Design review: an antibody Fv against a DUF5615 family PIN-like protein

Target, DUF5615 family PIN-like protein (bacterial), numbered sequentially: MNFLVDAQLPRRMTGWLTDSGGDAIHTLDLPESNRTTDDQVIEVADREQRVIVTKDADFVDGHILHGRPARLC
Starting design, heavy chain (HC) then light chain (LC), each numbered sequentially: VH: EVQLVESGGGLVQPGGSLRLSCAASGFSISSDDIHWVRQAPGKGLEWVARILISRGAKNYADSVKGRFTISADTSKNTAYLQMNSLRAEDTAVYYCARSDQRKFLLYFDYWGQGTLVTVSS VL: DIQMTQSPSSLSASVGDRVTITCRASQDIYDELAWYQQKPGKAPKLLIYSADTLESGVPSRFSGSGSGTDFTLTISSLQPEDFATYYCQQDFSPSLTFGQGTKVEIK

Here is the predicted structure of the unmutated complex.
């Protein structure tokens, strides 16, 4: 499974997802980096057939802030 | 075996322009992050710019946005920093640095020797 | 930008002393922090990445710890060659930032 990790998540999550047998890229590595819009994220994810990993799915922020990736899919 | 060699530093007047080069050997710049980091005389380190060629990302410090442009020529395995509208506060040793091939983290495992840019009237 | 504040700005210590340098981030950066050593007239050298992972070839007397906002570099037994300035750097944000540095003088 292929992933696109949201800009607000740590870069090491990209490595963790890749180590788990998926391919992953981070939104901050896209051409617009920290200015990448939601529409651009969706466009890249559709074009490259990637699942978007994000905090916006009503996750408890404390779980992420403990330095461990949450399962977001 | 990994090496980064900066060149193009020198004396320039305020408002002037200068282009720095970072020649890489022992790895391909097309797969890694290349950065510029500067250090004013007697001061600390300041990150300046980043390029990730494989995904097309570029980032700049606020202090240089709109004045500096990072670029690369993969056929020469060389990154560049175009510096325009130079100011006295841009006076520094400019280092070229690499982030590891793992591409997920942005720490600097290899550095060049630096090239001095002096902006003075 | 994420501000990185190092403490102390400078210190003097004897050979064999345990030295501790701290770095505080203005926001949570998880463990996305590196430490560098710089000797006069030289480029910086990577010591530690991901807060606590020692770079290959770096002496084991160097160690790192911390997560979130508070990070520590420790030199367990200071050696004469450890006279240098030390910098922390966060790599969580694409606007990368360094601490202001800590100068270690050997006495």
């Amino acid at each position: 499974m292929n992933f696109l990790v949201d800009a607000q998540l740590p870069r090491r999550m990209t490595g963790w997802l890749t180590d788990s047998g998926g391919d992953a890229i981070h939104t901050l590595d896209l051409p617009e980096s920290n200015r990448t819009t939601d529409d651009q994220v969706i466009e890249v994810a559709d074009r490259e057939q990637r699942v978007i990993v994000t905090k916006d799915a009503d996750f408890v922020d404390g779980h992420i802030l403990h330095g461990r990736p949450a399962r977001l899919c | 075996e990994v090496q980064l060699v900066e060149s193009g530093g020198g004396l320039v007047q305020p408002g002037g322009s200068l282009r720095l080069s970072c020649a890489a050997s022992g790895f391909s710049i097309s797969s890694d992050d290349i950065h510029w980091v500067r250090q004013a005389p007697g001061k600390g380190l300041e990150w300046v710019a980043r390029i990730l060629i494989s995904r097309g990302a570029k980032n700049y410090a606020d202090s240089v946005k709109g004045r500096f442009t990072i670029s690369a020529d993969t056929s020469k395995n060389t990154a560049y920093l175009q510096m325009n509208s130079l100011r006295a506060e841009d006076t520094a040793v400019y280092y070229c640095a690499r982030s590891d091939q793992r591409k997920f983290l942005l720490y600097f495992d290899y550095w060049g020797q630096g090239t001095l840019v002096t902006v003075s009237s | 930008d994420i501000q990185m504040t190092q403490s102390p700005s400078s210190l003097s210590a004897s050979v064999g002393d345990r030295v501790t340098i701290t770095c505080r981030a203005s926001q949570d950066i998880y463990d996305e922090l590196a430490w560098y050593q710089q000797k006069p007239g030289k480029a910086p050298k990577l010591l530690i990445y991901s807060a606590d992972t020692l770079e290959s070839g770096v002496p084991s007397r160097f160690s790192g710890s911390g997560s979130g906002t508070d990070f520590t570099l420790t030199i367990s037994s200071l050696q004469p060659e450890d006279f240098a300035t030390y910098y922390c750097q966060q790599d969580f944000s694409p606007s990368l930032t360094f601490g202001q540095g800590t100068k270690v003088e050997i006495k």

All structures and binding outcomes described here were computed; none was measured.

Trial 1. The replacement was E32W in CDR-L1 of the LC, and it scored far below the template, which kept E32. In the template, LC E32 lay against target P10 and R11, and its side chain hydrogen-bonded to the backbone of target R11 and R12. With tryptophan, the prediction did not settle on a dependable placement, so no new contacts can be read. A likely reason is that tryptophan, though large enough to cover P10, lacks the negative charge that suits a surface with two neighboring arginines.

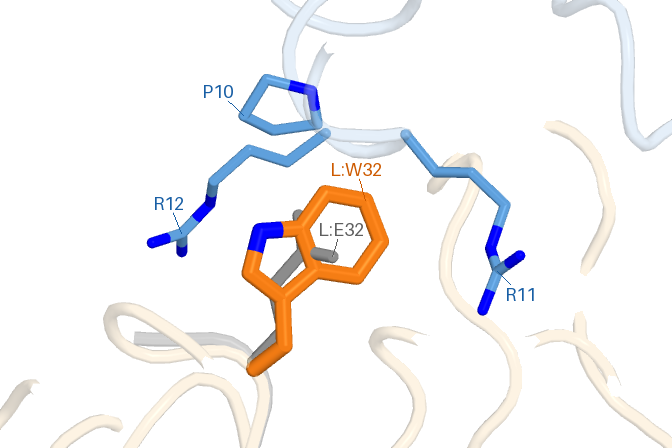
LC E32W beside target P10, R11 and R12, with the old side chain in gray, the new one in orange and the target residues in blue. These views use one predicted model apiece and draw its polar contacts as dashes; the discussion ignores those that don't recur across predictions.

Trial 2. HC R50N, in CDR-H2, also scored far below the template, and R50 stayed. That arginine formed a salt bridge with target D29 and hydrogen-bonded through its side chain to the backbone of target L28, although it also sat near the like charge of target R11. The asparagine variant gave no reliable pose to compare. Asparagine is shorter and uncharged, so it could not have kept the salt bridge with D29, which probably mattered more than any relief from the R11 repulsion.

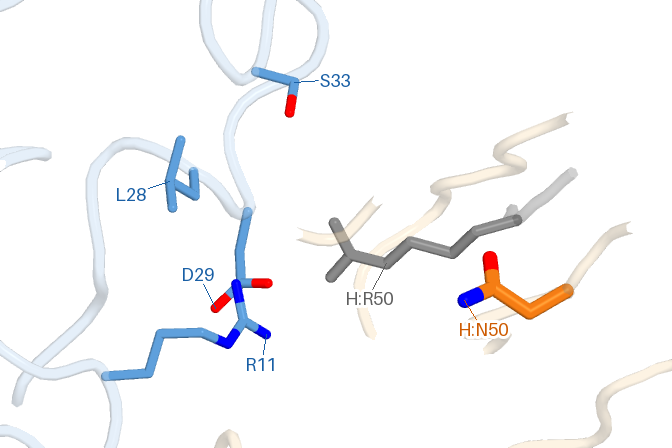
HC R50N with target R11, L28, D29 and S33.

Trial 3. HC L52S, another CDR-H2 replacement, scored below the template, by a plain rather than a large margin. The template therefore kept L52, whose side chain rested against target D29. The model of the serine variant was too uncertain to show what took its place. Serine is smaller and more polar than leucine, so a loss of contact surface next to D29 is a reasonable inference, but the contacts cannot confirm it.

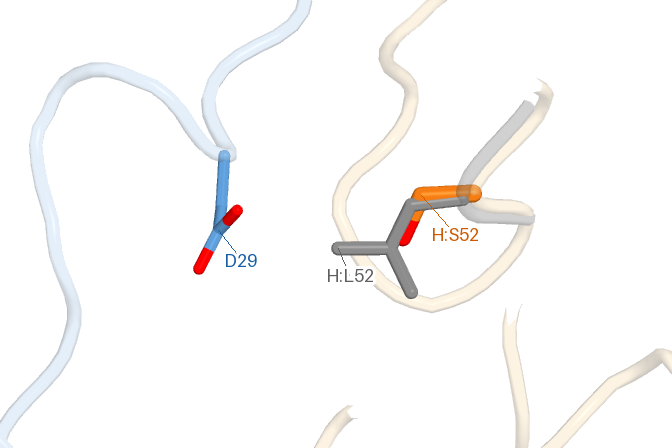
HC L52S near target D29, with the variant laid onto the pose of the earlier design.

Trial 4. LC P94F, in CDR-L3, scored above the template and was carried forward. Proline 94 had touched target L28 and N34. Phenylalanine still covered L28, while the backbone at position 94 now hydrogen-bonded to N34. Elsewhere, HC D33 came close to the like charge of target D29, and HC A57 lost its contact with D29. The gain came in spite of those two changes, perhaps because a large aromatic ring offers the nonpolar side chain of L28 more surface than proline does.

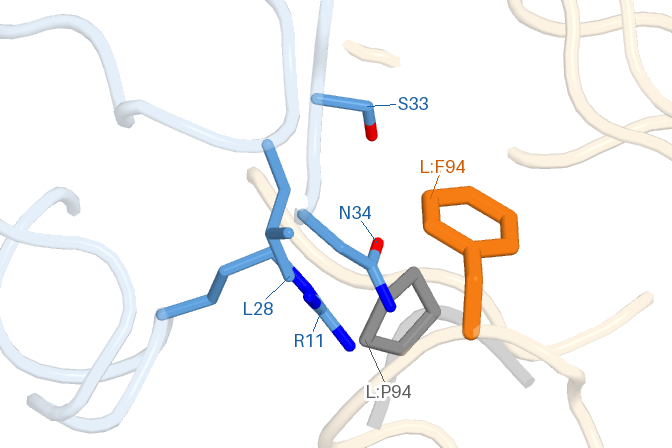
LC P94F with target R11, L28, S33 and N34.

Trial 5. HC R55Y, in CDR-H2, scored below the template, so R55 was retained. The arginine touched target I25 and D29 and formed a salt bridge with target E48, while lying near the like charge of target R50. Tyrosine kept only the contact with I25. It removed the repulsion from R50, but it also gave up the salt bridge with E48. The lost charge pairing is the simplest explanation for the lower predicted standing.

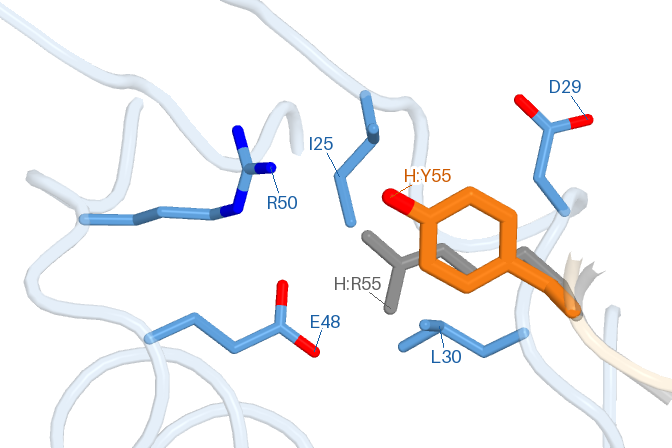
HC R55Y with target I25, D29, L30, E48 and R50.

Trial 6. HC N59F, at the far end of CDR-H2, scored below the template, and N59 remained. Asparagine had hydrogen-bonded to target S33; phenylalanine lay against target D29 instead. The surroundings shifted too. The LC S93 backbone gained a hydrogen bond to target R11, and HC D33 moved away from D29, but HC R50 lost its hydrogen bond to the L28 backbone and HC R55 lost contact with I25. Phenylalanine's side chain cannot hydrogen-bond, which probably made it a poor partner for the polar S33.

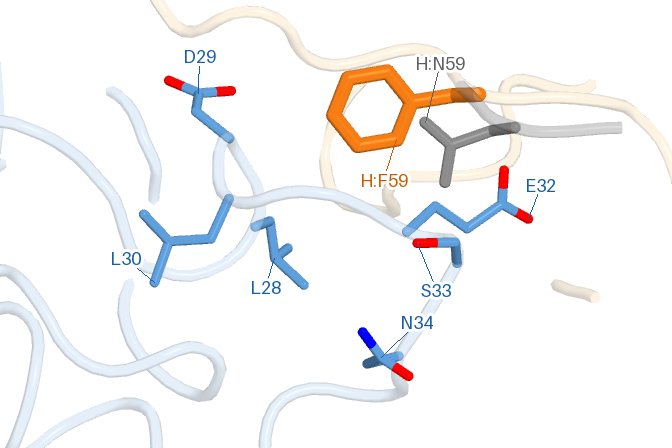
HC N59F with target L28, D29, L30, S33 and N34.

Trial 7. LC Y30F, in CDR-L1, scored level with the template, which kept tyrosine. Y30 rested on target P10 and hydrogen-bonded to target K55. Phenylalanine preserved the contact with P10 and lost the bond to K55. Since the two differ only by a hydroxyl group, the aromatic ring seems to do most of the work here, with the K55 bond adding little to predicted binding.

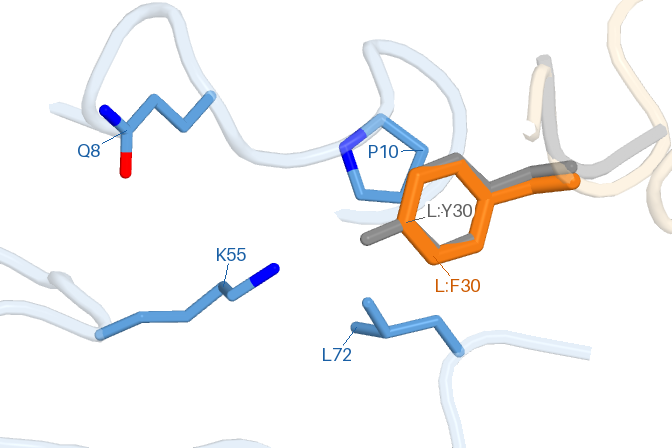
LC Y30F with target Q8, P10 and K55.

Trial 8. HC L105G, in CDR-H3, scored above the template and was carried forward alongside LC P94F. Leucine 105 had lain against target R11 and R12. Glycine, with no side chain to speak of, kept only a marginal contact with R11, while LC S50 moved into contact with R12. On contacts alone this looks like a loss, so they do not fully explain the gain. One possibility is that a nonpolar leucine was of little use beside two charged arginines.

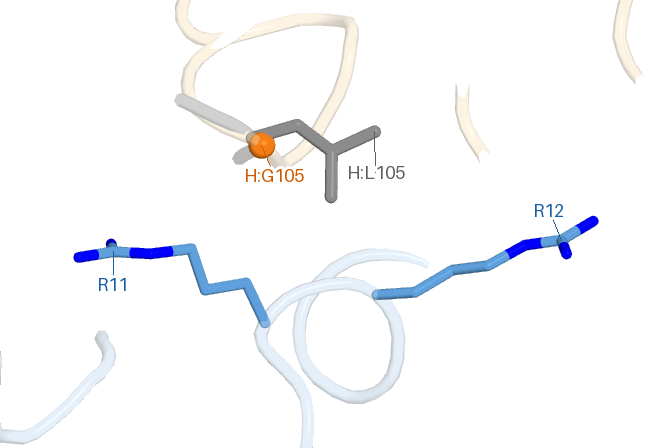
HC L105G with target R11 and R12.

Trial 9. HC Y107E, also in CDR-H3, scored above the template and joined LC P94F and HC L105G in it. Tyrosine 107 had no lasting contact with the target, whereas glutamate formed a salt bridge with target R12. HC D33 now paired with target R11, HC A57 touched target D29 again, and HC N59 hydrogen-bonded to target N34. In exchange, HC F104 lost target T18, LC D31 lost its salt bridge with R12, and LC E32 lost its hydrogen bond to the R11 backbone. Placing a negative charge within reach of R12 is the likeliest source of the improvement.

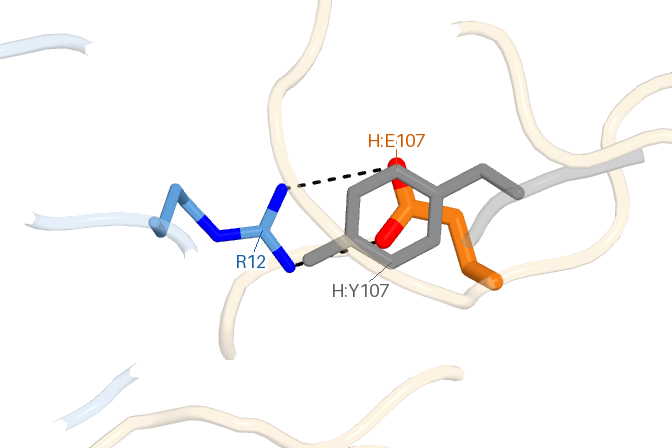
HC Y107E with target R12.

Trial 10. HC I29V, in CDR-H1, made no real difference to the score, and the template kept isoleucine. Neither residue held a steady contact with the target. Both are nonpolar and similar in size, so a neutral result is what one would expect from such a position.

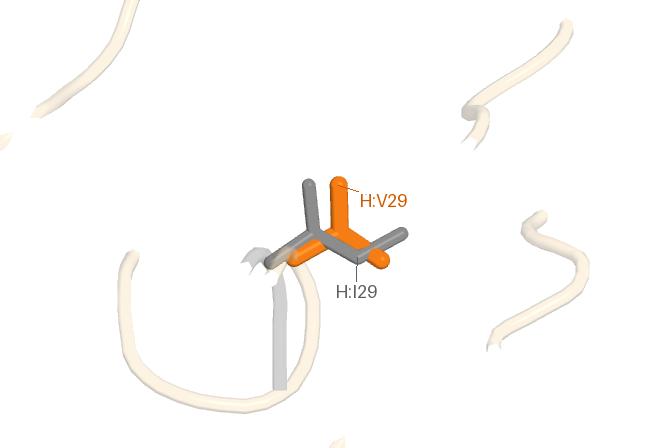
HC I29V, where no target residue lies close enough to be drawn.

Trial 11. LC S93H, in CDR-L3, scored about the same as the template, so S93 stayed. Serine had no steady target contact, and histidine came to rest against target N34. The extra contact brought no visible benefit, which suggests that touching this polar residue with a larger side chain is not enough by itself to improve predicted binding.

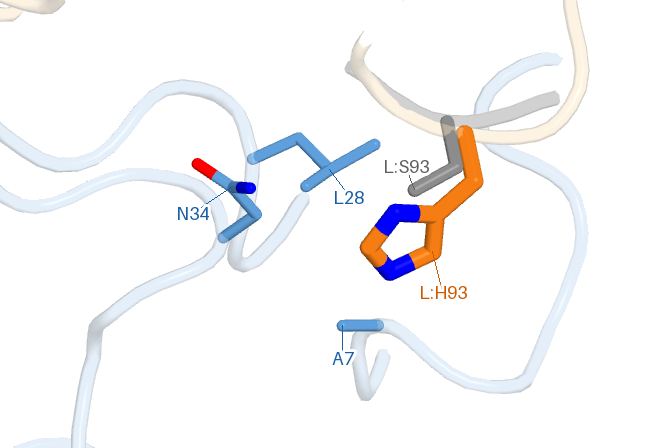
LC S93H with target A7, L28 and N34.

Trial 12. HC N59F was tried again, now on the template carrying HC L105G and HC Y107E, and it scored far below that template. N59 was kept. By this point the asparagine hydrogen-bonded to both target S33 and N34. Phenylalanine lay against L28, S33 and N34, yet LC F94 lost both its contact with L28 and its backbone hydrogen bond to N34. As before, a nonpolar ring probably could not repay the lost hydrogen bonds, and here it also came at the expense of a neighboring aromatic.

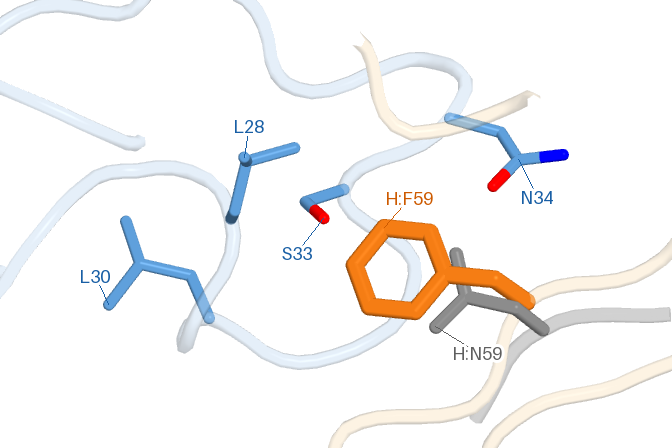
HC N59F on the later template, with target L28, L30, S33 and N34.

Trial 13. HC F104T, in CDR-H3, scored below the template, and F104 was retained. Phenylalanine lay against target R12 and G15, with a backbone-to-backbone hydrogen bond to R12. Threonine still touched both residues; its backbone hydrogen-bonded to target R11, and its side chain to the backbone of R12. HC N59 lost its bond to N34. The added hydrogen bonding at position 104 did not compensate, perhaps because threonine offers much less nonpolar surface than phenylalanine.

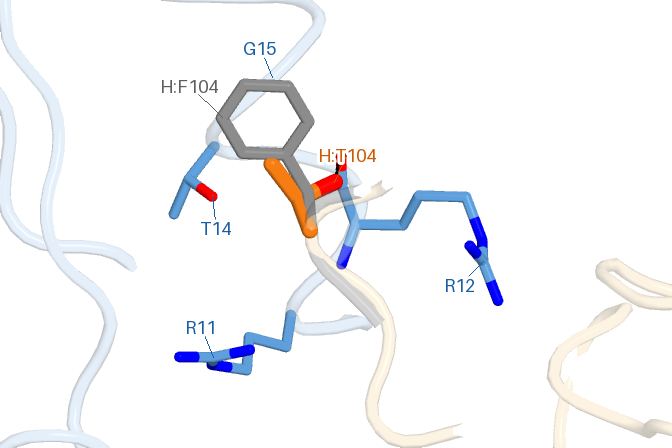
HC F104T with target R11, R12, T14 and G15.

Trial 14. LC F92Y, in CDR-L3, matched the template without surpassing it, so phenylalanine stayed. F92 covered target Q8, L9 and P10. Tyrosine held on to Q8 and P10, let go of L9, and hydrogen-bonded through its side chain to the backbone of Q8. The new bond and the lost contact may roughly have offset each other, with an aromatic ring present in both cases.

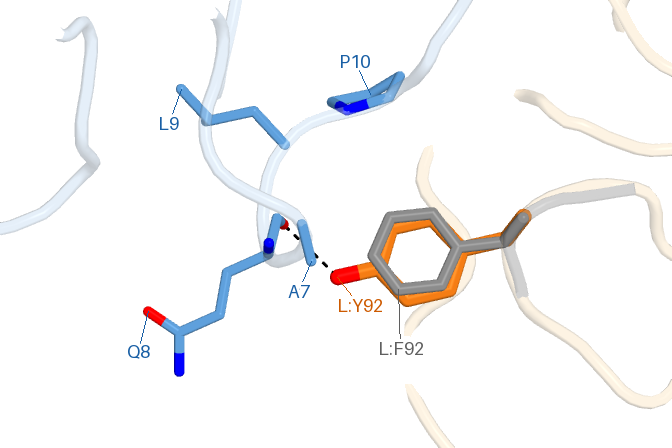
LC F92Y with target A7, Q8, L9 and P10.

Trial 15. LC F94R, in CDR-L3, scored far below the template, which kept F94. Phenylalanine had covered target L28, and its backbone had hydrogen-bonded to N34. Arginine only grazed L28 and lost the N34 bond. LC S93 gained contact with L28 and a side-chain hydrogen bond to the backbone of target A7, and LC S50 exchanged its contact with R12 for a hydrogen bond, but HC N59 lost its bond to N34. A charged side chain is probably a poor match for nonpolar L28.

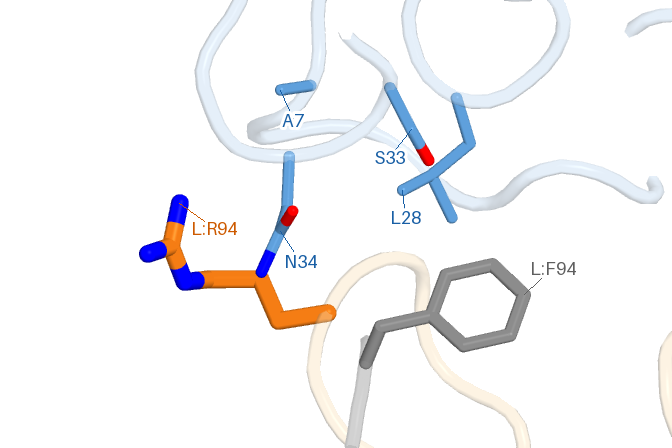
LC F94R with target A7, L28, S33 and N34.

The best design overall was the template formed in trial 9, which carries LC P94F, HC L105G and HC Y107E. It scored far above the starting design, and its interface was predicted with confidence.

Final design, HC then LC: VH: EVQLVESGGGLVQPGGSLRLSCAASGFSISSDDIHWVRQAPGKGLEWVARILISRGAKNYADSVKGRFTISADTSKNTAYLQMNSLRAEDTAVYYCARSDQRKFGLEFDYWGQGTLVTVSS VL: DIQMTQSPSSLSASVGDRVTITCRASQDIYDELAWYQQKPGKAPKLLIYSADTLESGVPSRFSGSGSGTDFTLTISSLQPEDFATYYCQQDFSFSLTFGQGTKVEIK

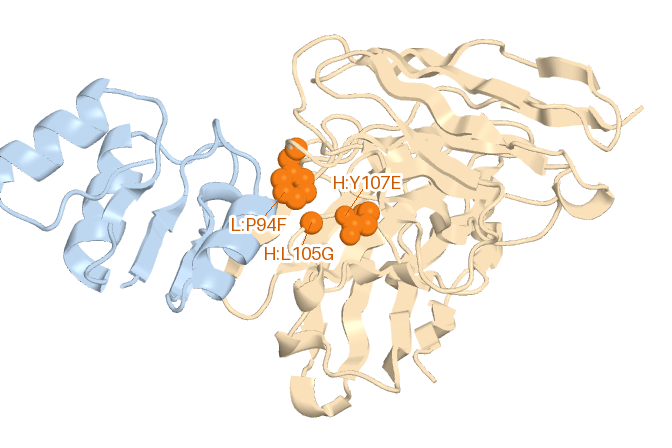
The whole final complex, with the target in pale blue, the binder in pale orange and the side chains that differ from the start as orange spheres.

What the predictions favor against this target is a binder that matches charge with charge and keeps its aromatics for the nonpolar spots. Target R11 and R12 call for acidic side chains: HC E107 pairs with R12 and HC D33 with R11, and LC E32 should not give way to tryptophan. Target D29 and E48 call for the reverse, supplied by the arginines at HC 50 and HC 55; the asparagine and tyrosine tried there both fared worse.

Target L28 is best covered by an aromatic at LC 94, where phenylalanine improved on proline and arginine did badly. Around P10, LC 30 and LC 92 need an aromatic ring, but phenylalanine and tyrosine served about equally well. HC F104 should stay large and nonpolar rather than become threonine, and HC L52 should not become serine.

Near target S33 and N34, HC 59 should remain a polar, hydrogen-bonding asparagine; phenylalanine failed there on two different templates. Glycine at HC 105 was favored over leucine, though the reason remains unclear. HC 29 and LC 93 tolerated the single change tried at each and look like poor places to seek large gains. The main things to avoid are uncharged replacements for the pairing arginines, a charged residue over L28, and a nonpolar ring in place of HC N59.